Biochemist: The target is a lipoate–protein ligase from the TACK group of archaea, possibly just one domain of it: MRRTSMGKTLKVEMTMNVSEGRIVNVTISGDFFAYPSETLEELELEIRGKTVEEALKIIDDYEGRVKLVGASLQDVKQLIQQAGREKPDRKSPA

The starting binder is a nanobody, numbered sequentially along its chain rather than by an antibody scheme: QVQLQESGGGLVQAGGSLRLSCAASGNTSSVKDLGWYRQAPGKEREFVAAITRDGDTLYADSVKGRFTISRDNAKNTVYLQMNSLKPEDTAVYYCASGVGGYWGQGTQVTVSS

Predicted complex (target, then binder):
Amino acid sequence: MRRTSMGKTLKVEMTMNVSEGRIVNVTISGDFFAYPSETLEELELEIRGKTVEEALKIIDDYEGRVKLVGASLQDVKQLIQQAGREKPDRKSPA
Amino acid sequence: QVQLQESGGGLVQAGGSLRLSCAASGNTSSVKDLGWYRQAPGKEREFVAAITRDGDTLYADSVKGRFTISRDNAKNTVYLQMNSLKPEDTAVYYCASGVGGYWGQGTQVTVSS
């Protein structure tokens, strides 16, 4: 089930396996920058297969490994937590 | 939709300087932060520098002290002053509006030894 959570500079798109309560995929994007760039991608990959609670702990481990401007890892955590509580997006087949 | 146009690339000897410009046009009120990436032949694209609308900056470690990013918000333009250039700075330089944002077409910078 796809879920989208948005802040002013940041968007999280998350797909969950609802029956297992686990993240299938996550994309973090927006009007911000991250260095190193590949480390943000590594974060997205590492939280695949995890629960929201596990993902939040993983994001904490990335503090100091990636630097952001225009957003923060705390913002990412809040949006992931929000996406985990919201109803799935109503997406038509097409 | 936003269009980003880079300029100022070229050929320069090691130790030299270049200044890149990135002009934003279109729906620019939706673009707050701008930055630069680069890609050398056979390598992955890498972050270089970024500047927020408020002037906060972030630099890759490999360019700190040599490159300076600045902006002119009235012109919707961001500049990258590149000093003490090295052959390893050779790349196509791209302007971008963020992760998953808009990208320019790139400008070539070649630093000869």

Where do they meet?

Structural biologist: Nothing here is measured; the structures and every effect on binding are predictions. The site covers the target's strand and loop residues from Thr27 to Tyr35, a helix bearing Leu40 and Glu44, and a patch around Lys67 and Val69. The binder's Asp33, Tyr37, Phe47 and Ala50 surround target Phe33, while its Phe47, Ala60 and Asp61 meet target Tyr35. In CDR2, Thr52 and Leu58 cover target Val69. In CDR3, Val99 pairs its backbone with target Gly30 and Phe32.

Biochemist: What happens with valine 99 to asparagine and glycine 100 to arginine, both in CDR3?

Structural biologist: The modelled interaction gets stronger. Gly100 hardly reached the target, whereas Arg100 lies along target Thr27 and Ser29, hydrogen-bonds to the Ile28 backbone and forms a salt bridge with Glu44. Asn99 gives up valine's contact with target Ser29 and Leu40, but keeps the backbone pairing and also bonds to Ile28. Binder Asp33 now touches target Asp31, gaining a hydrogen bond but bringing like charges together. The new polar contacts plausibly explain the gain, and both changes enter the running best.

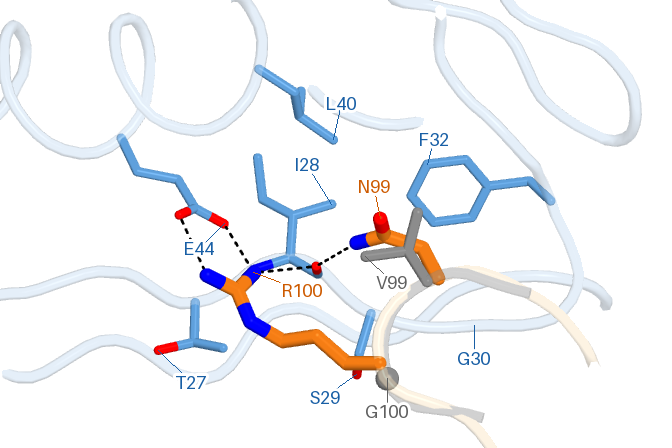
Valine 99 to asparagine and glycine 100 to arginine near target Ile28, Phe32 and Glu44, with old side chains gray, new ones orange and target residues blue. Dashes in these pictures mark polar contacts in a single prediction; the description keeps to bonds found in a majority of the models.

Biochemist: And alanine 96 to threonine with arginine 100 to tyrosine?

Structural biologist: Predicted binding is far weaker, and no reliable pose emerges. Tyrosine cannot replace arginine's salt bridge to target Glu44, and threonine adds a branch where alanine brushed target Phe33. Either could be responsible.

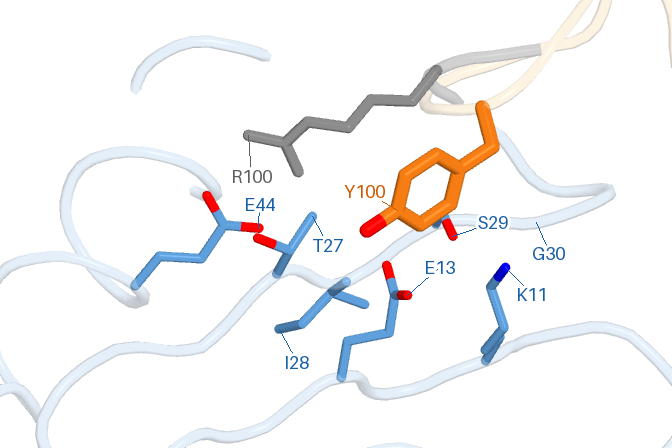
Arginine 100 to tyrosine, laid onto the earlier pose, near target Thr27, Ile28 and Glu44.

Biochemist: What about leucine 58 to isoleucine and asparagine 99 to tyrosine?

Structural biologist: This variant is predicted to bind more weakly. Ile58 keeps target Lys67 and Val69 but loses leucine's contact with Tyr35 and Leu68, and binder Asp61 also stops packing against Tyr35. Tyr99 trades the hydrogen bond to target Ile28 for packing on Ile28, Ser37 and Leu40. The thinner cover over Tyr35 may be the cost.

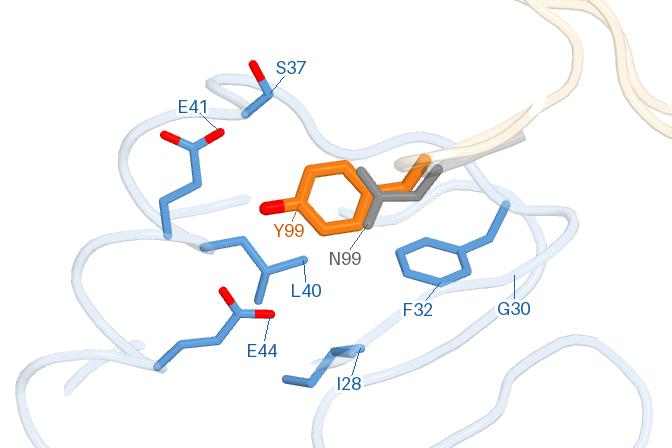
Asparagine 99 to tyrosine beside target Ile28, Phe32, Ser37 and Leu40.

Biochemist: Suppose we combine alanine 50 to leucine, leucine 58 to isoleucine, serine 97 to aspartate and asparagine 99 to aspartate.

Structural biologist: That is predicted to impair binding severely, leaving no dependable pose. Binder Ala50 and Ser97 border target Phe33, so leucine may crowd the ring while aspartate puts a charge beside it. Asp99 also lacks the amide that could donate a hydrogen bond to the target's Ile28 backbone.

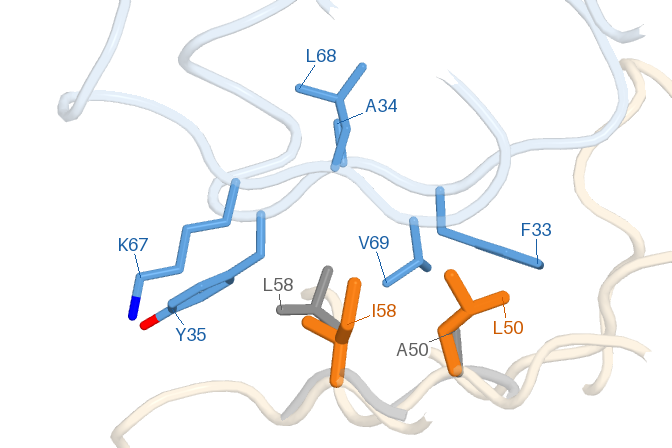
Leucine 58 to isoleucine and alanine 50 to leucine, laid onto the earlier pose, near target Phe33, Tyr35 and Val69.

Biochemist: How about aspartate 33 to tryptophan in CDR1, with glycine 98 to tyrosine?

Structural biologist: The modelled interaction gets much weaker, with no trustworthy placement. Asp33 sat against target Asp31 and Phe33, and Gly98 skimmed target Gly30, Phe32 and Phe33. There may be no room for large rings so close to that loop.

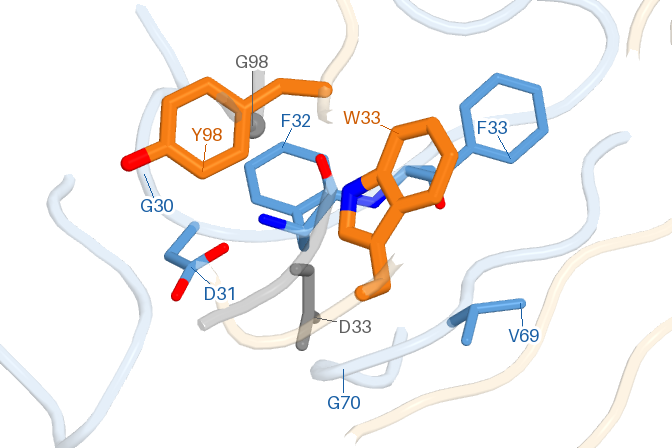
Aspartate 33 to tryptophan and glycine 98 to tyrosine around target Asp31, Phe32 and Phe33.

Biochemist: And aspartate 33 to asparagine with arginine 100 to lysine?

Structural biologist: These are predicted to improve binding. Asn33 keeps aspartate's contacts, removes the like-charge clash with target Asp31 and adds a hydrogen bond to that residue's backbone. Lys100 reproduces arginine's contacts, including the salt bridge to target Glu44. That points to the neutral amide as the likelier cause, though it is not tested alone. The running best takes both.

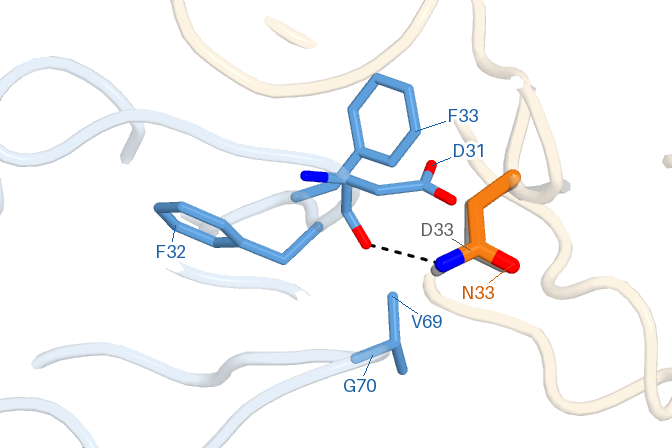
Aspartate 33 to asparagine beside target Asp31 and Phe33.

Biochemist: What do valine 31 to threonine and asparagine 99 to tyrosine do?

Structural biologist: Predicted binding is about the same. Binder residue 31 only grazes target Asp31 either way. Tyr99 gains packing on target Ile28 and Leu40, and binder Leu58 picks up target Ala34, but residues 99 and 100 both lose their hydrogen bonds to Ile28. Gains and losses seem to cancel, and the running best stands.

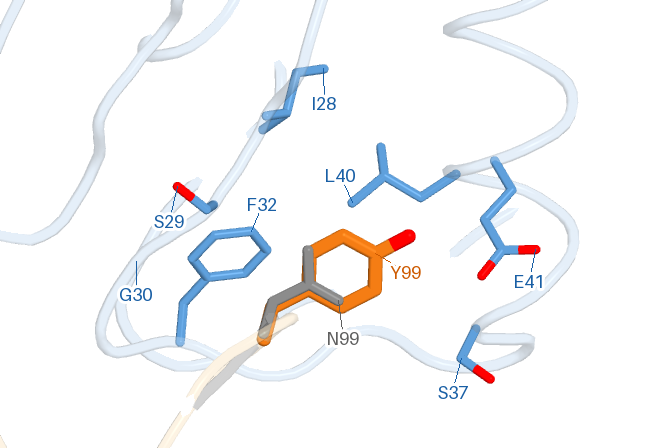
Asparagine 99 to tyrosine near target Ile28, Phe32 and Leu40.

Biochemist: Then glycine 35 to aspartate with threonine 57 to isoleucine?

Structural biologist: Binding is predicted to be much weaker, and the pose becomes uncertain. Gly35 lies at the edge of target Phe33, where aspartate could force both bulk and charge against a nonpolar ring. Thr57 had only glancing contact with target Val69, so it is the less obvious suspect.

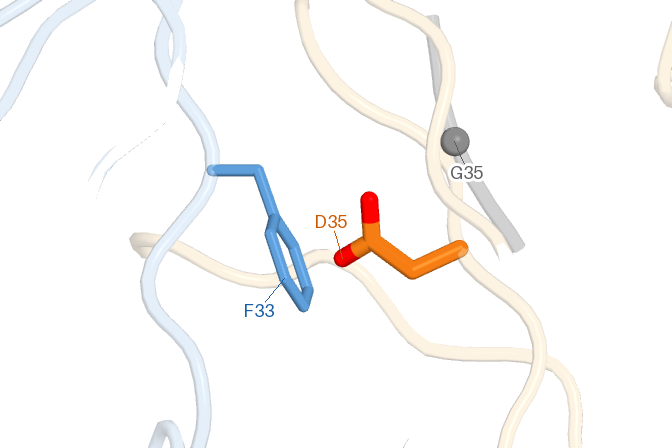
Glycine 35 to aspartate next to target Phe33.

Biochemist: Take valine 31 to threonine, aspartate 56 to glutamate, asparagine 99 to tyrosine and lysine 100 to arginine.

Structural biologist: This variant is predicted to bind more tightly. Asp56 made no steady contact, but the longer Glu56 reaches target Val69. Tyr99 loses asparagine's bond to target Ile28 and packs on Phe32 and Leu40. Arg100 lets go of target Ser29 while holding both the Ile28 hydrogen bond and the Glu44 salt bridge. Thr31 stays clear of the target, and Leu58 gains target Ala34. Since the changes at 31 and 99 were neutral as a pair, Glu56, Arg100 or both appear to tip the balance. All four join the running best.

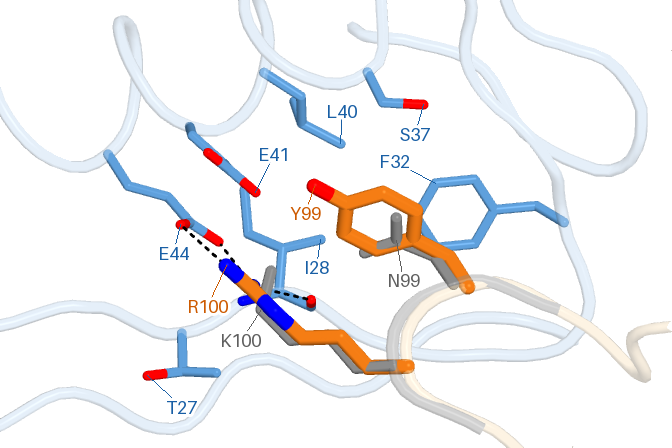
Asparagine 99 to tyrosine and lysine 100 to arginine near target Ile28, Phe32, Leu40 and Glu44.

Biochemist: What about serine 30 to glycine and leucine 34 to methionine, in CDR1?

Structural biologist: The modelled interaction hardly changes. Glycine drops a faint contact with target Asp31, methionine grazes target Phe33 as leucine did, and binder Leu58 slips off target Ala34. These contacts look marginal, and neither change is kept.

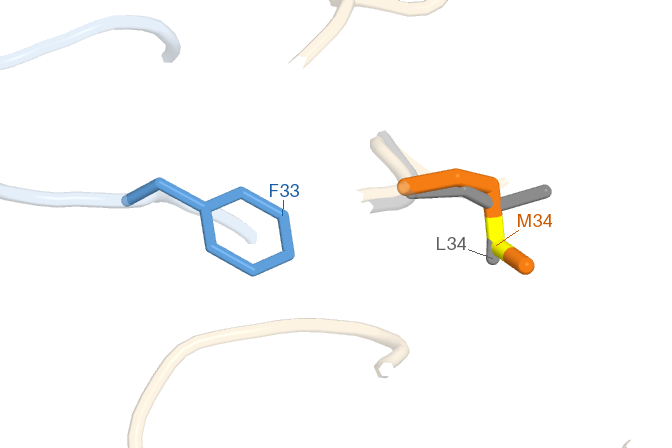
Leucine 34 to methionine near target Phe33.

Biochemist: And threonine 28 to isoleucine with serine 30 to glycine?

Structural biologist: Predicted binding stays level, so the running best holds. Neither side chain at binder position 28 engages the target, leaving isoleucine's extra nonpolar surface nothing to cover, and Ser30 had little contact to lose.

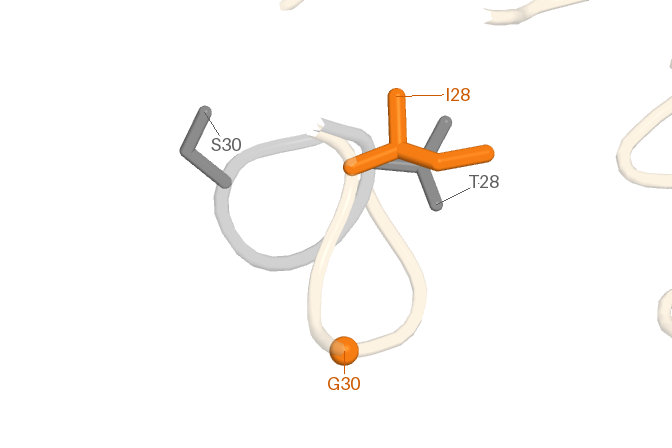
Serine 30 to glycine and threonine 28 to isoleucine, with the old binder laid onto the new pose and no target residue near enough to draw.

Biochemist: Consider asparagine 33 to leucine, alanine 50 to histidine, leucine 58 to phenylalanine and tyrosine 99 to aspartate.

Structural biologist: The modelled interaction weakens sharply, and no convincing pose remains. Leucine cannot make asparagine's side-chain hydrogen bond to target Asp31. His50 and Phe58 put rings where smaller residues fitted against target Phe33 and Tyr35, and Asp99 swaps an aromatic surface for a charge beside target Phe32 and Leu40. The blame cannot be apportioned.

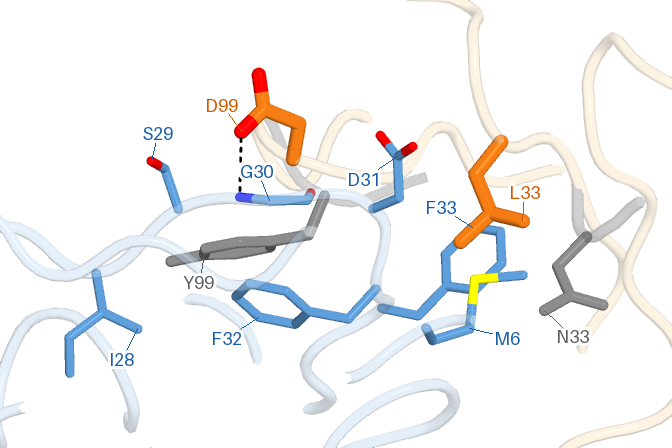
Tyrosine 99 to aspartate and asparagine 33 to leucine near target Gly30, Asp31, Phe32 and Phe33.

Biochemist: What of asparagine 33 to tyrosine with tyrosine 99 to arginine?

Structural biologist: The pair is predicted to impair binding greatly, without a settled pose. A ring replaces the compact amide that bonded to target Asp31, and a charged side chain replaces the ring lying on target Phe32 and Leu40. Both could be poor matches.

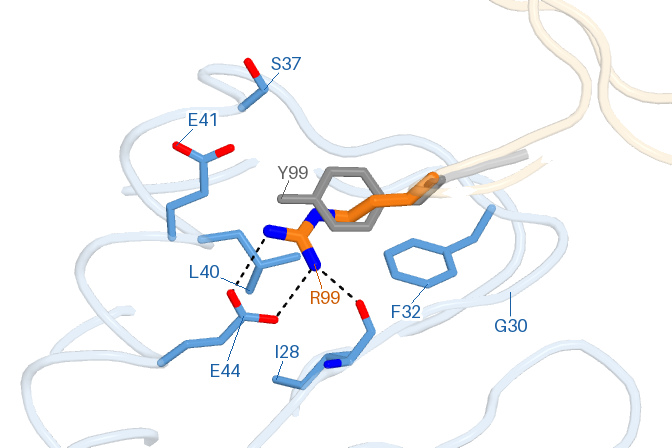
Tyrosine 99 to arginine near target Phe32, Leu40, Glu41 and Glu44.

Biochemist: How do serine 30 to threonine, lysine 32 to glutamine, leucine 34 to threonine and leucine 58 to tyrosine fare?

Structural biologist: They give far weaker predicted binding and no reliable pose. Leu58 fitted against target Ala34, Tyr35, Lys67 and Val69, where tyrosine may be too large. The CDR1 residues scarcely touched the target, although Leu34 typically points into a nanobody's core, so threonine there might unsettle the loop.

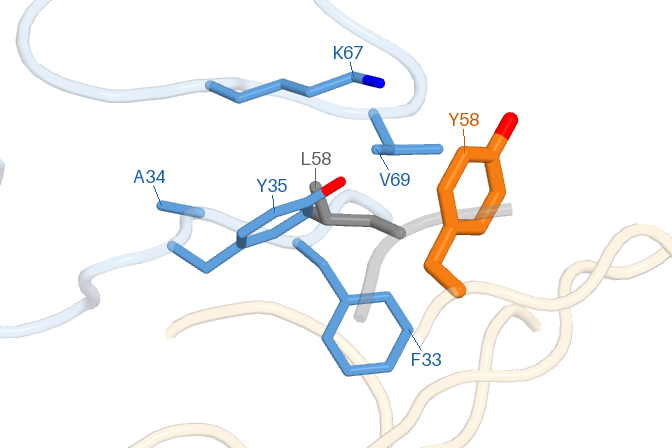
Leucine 58 to tyrosine among target Ala34, Tyr35, Lys67 and Val69.

Biochemist: And lysine 32 to arginine, asparagine 33 to phenylalanine, threonine 52 to asparagine and glutamate 56 to leucine?

Structural biologist: Modelled binding falls steeply, with no dependable placement. Phenylalanine removes the amide facing target Asp31, near which Lys32 also sat, and the CDR2 changes reshape the cover over target Val69. Every variant with a large, hydrophobic residue at binder position 33 has fared this way, though always alongside other changes.

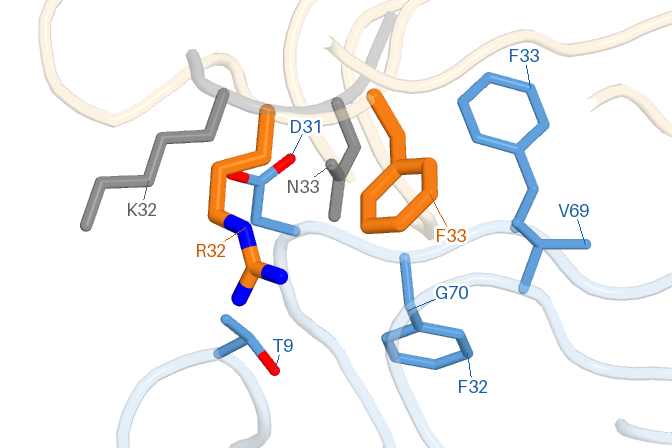
Asparagine 33 to phenylalanine and lysine 32 to arginine near target Asp31 and Phe33.

Biochemist: What about threonine 28 to isoleucine with leucine 34 to methionine?

Structural biologist: There is no real change in predicted binding, and neither is adopted. Ile28 remains away from the target, Met34 just brushes target Phe33, and Leu58 again loses target Ala34 at no evident cost.

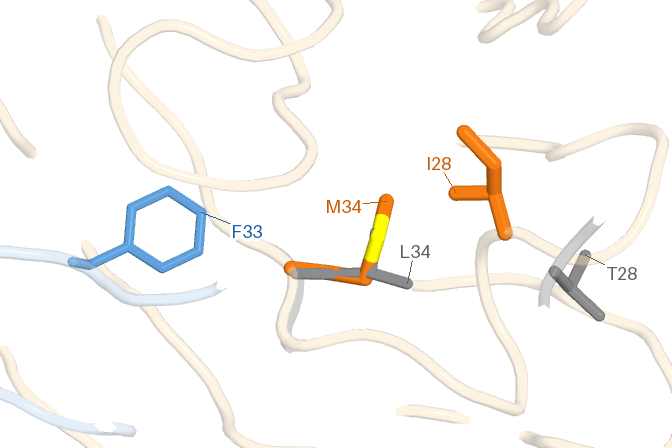
Leucine 34 to methionine and threonine 28 to isoleucine, with target Phe33 drawn.

Biochemist: Suppose we take serine 30 to lysine, threonine 52 to tyrosine, glycine 98 to tyrosine and tyrosine 99 to methionine.

Structural biologist: That variant is predicted to bind much more weakly, and its pose is unresolved. Gly98 runs close along target Gly30 to Phe33, so a ring there could disrupt the neighbouring backbone pairing. Tyr52 may also crowd target Val69, and methionine removes the ring lying on target Phe32. No single cause is isolated.

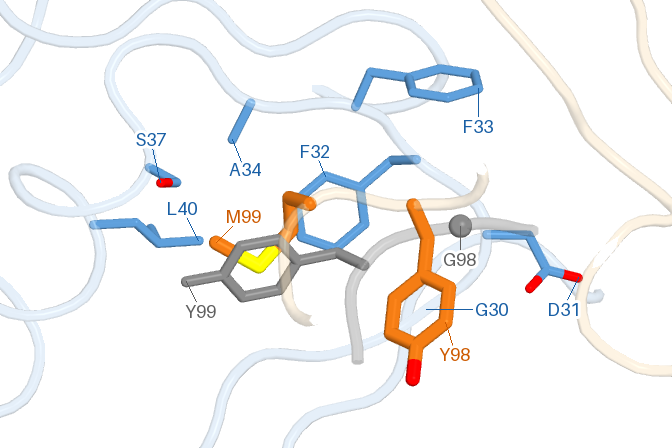
Tyrosine 99 to methionine and glycine 98 to tyrosine near target Gly30, Phe32, Phe33 and Leu40.

Biochemist: And alanine 50 to lysine with tyrosine 99 to leucine?

Structural biologist: The modelled interaction gets far weaker, with no credible pose. Lysine puts a long, charged side chain where a methyl group met target Phe33. Leucine could in principle pack on target Phe32 and Leu40, as valine and tyrosine do, so I suspect Lys50 more.

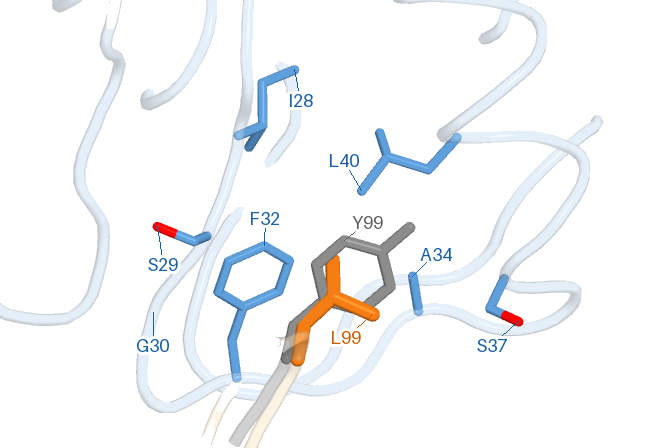
Tyrosine 99 to leucine near target Phe32 and Leu40.

Biochemist: Which design comes out best overall?

Structural biologist: The one carrying valine 31 to threonine, aspartate 33 to asparagine, aspartate 56 to glutamate, valine 99 to tyrosine and glycine 100 to arginine. It is predicted to bind far more tightly than the start, with a confidently modelled interface: QVQLQESGGGLVQAGGSLRLSCAASGNTSSTKNLGWYRQAPGKEREFVAAITRDGETLYADSVKGRFTISRDNAKNTVYLQMNSLKPEDTAVYYCASGYRGYWGQGTQVTVSS

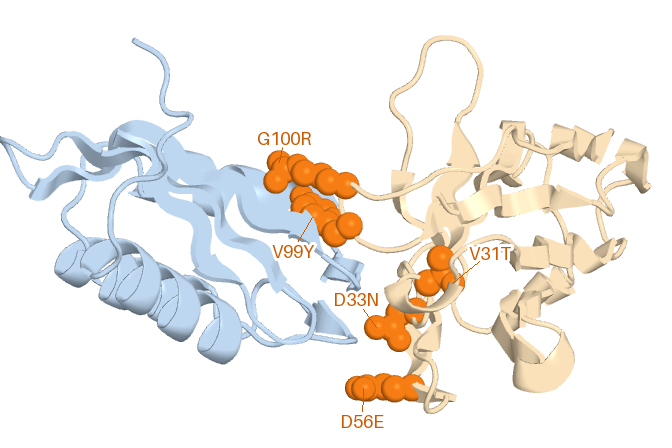
The whole final complex, with the target pale blue, the binder pale orange and side chains that differ from the start as orange spheres.

Biochemist: So what does this target want from a binder?

Structural biologist: The predictions favor a snug pocket for target Phe33, lined by the binder's Tyr37 and Phe47 and the small Ala50 and Ala96, with glycines left at 35 and 98. They favor arginine or lysine at binder position 100 to reach target Glu44, and a compact, neutral amide at 33 facing target Asp31. Binder position 99 pairs its backbone with target Gly30 and Phe32, and accepts asparagine or tyrosine. Leucine at 58 spans target Tyr35 and Val69, with binder Thr52 and Glu56 completing the cover of Val69.

They disfavor bulk or charge around target Phe33, large hydrophobic residues at binder position 33, rings at 58 and a charge at 99, although those warnings all come from combined changes. The mild changes tried at binder positions 28, 30 and 34 offer no predicted gain.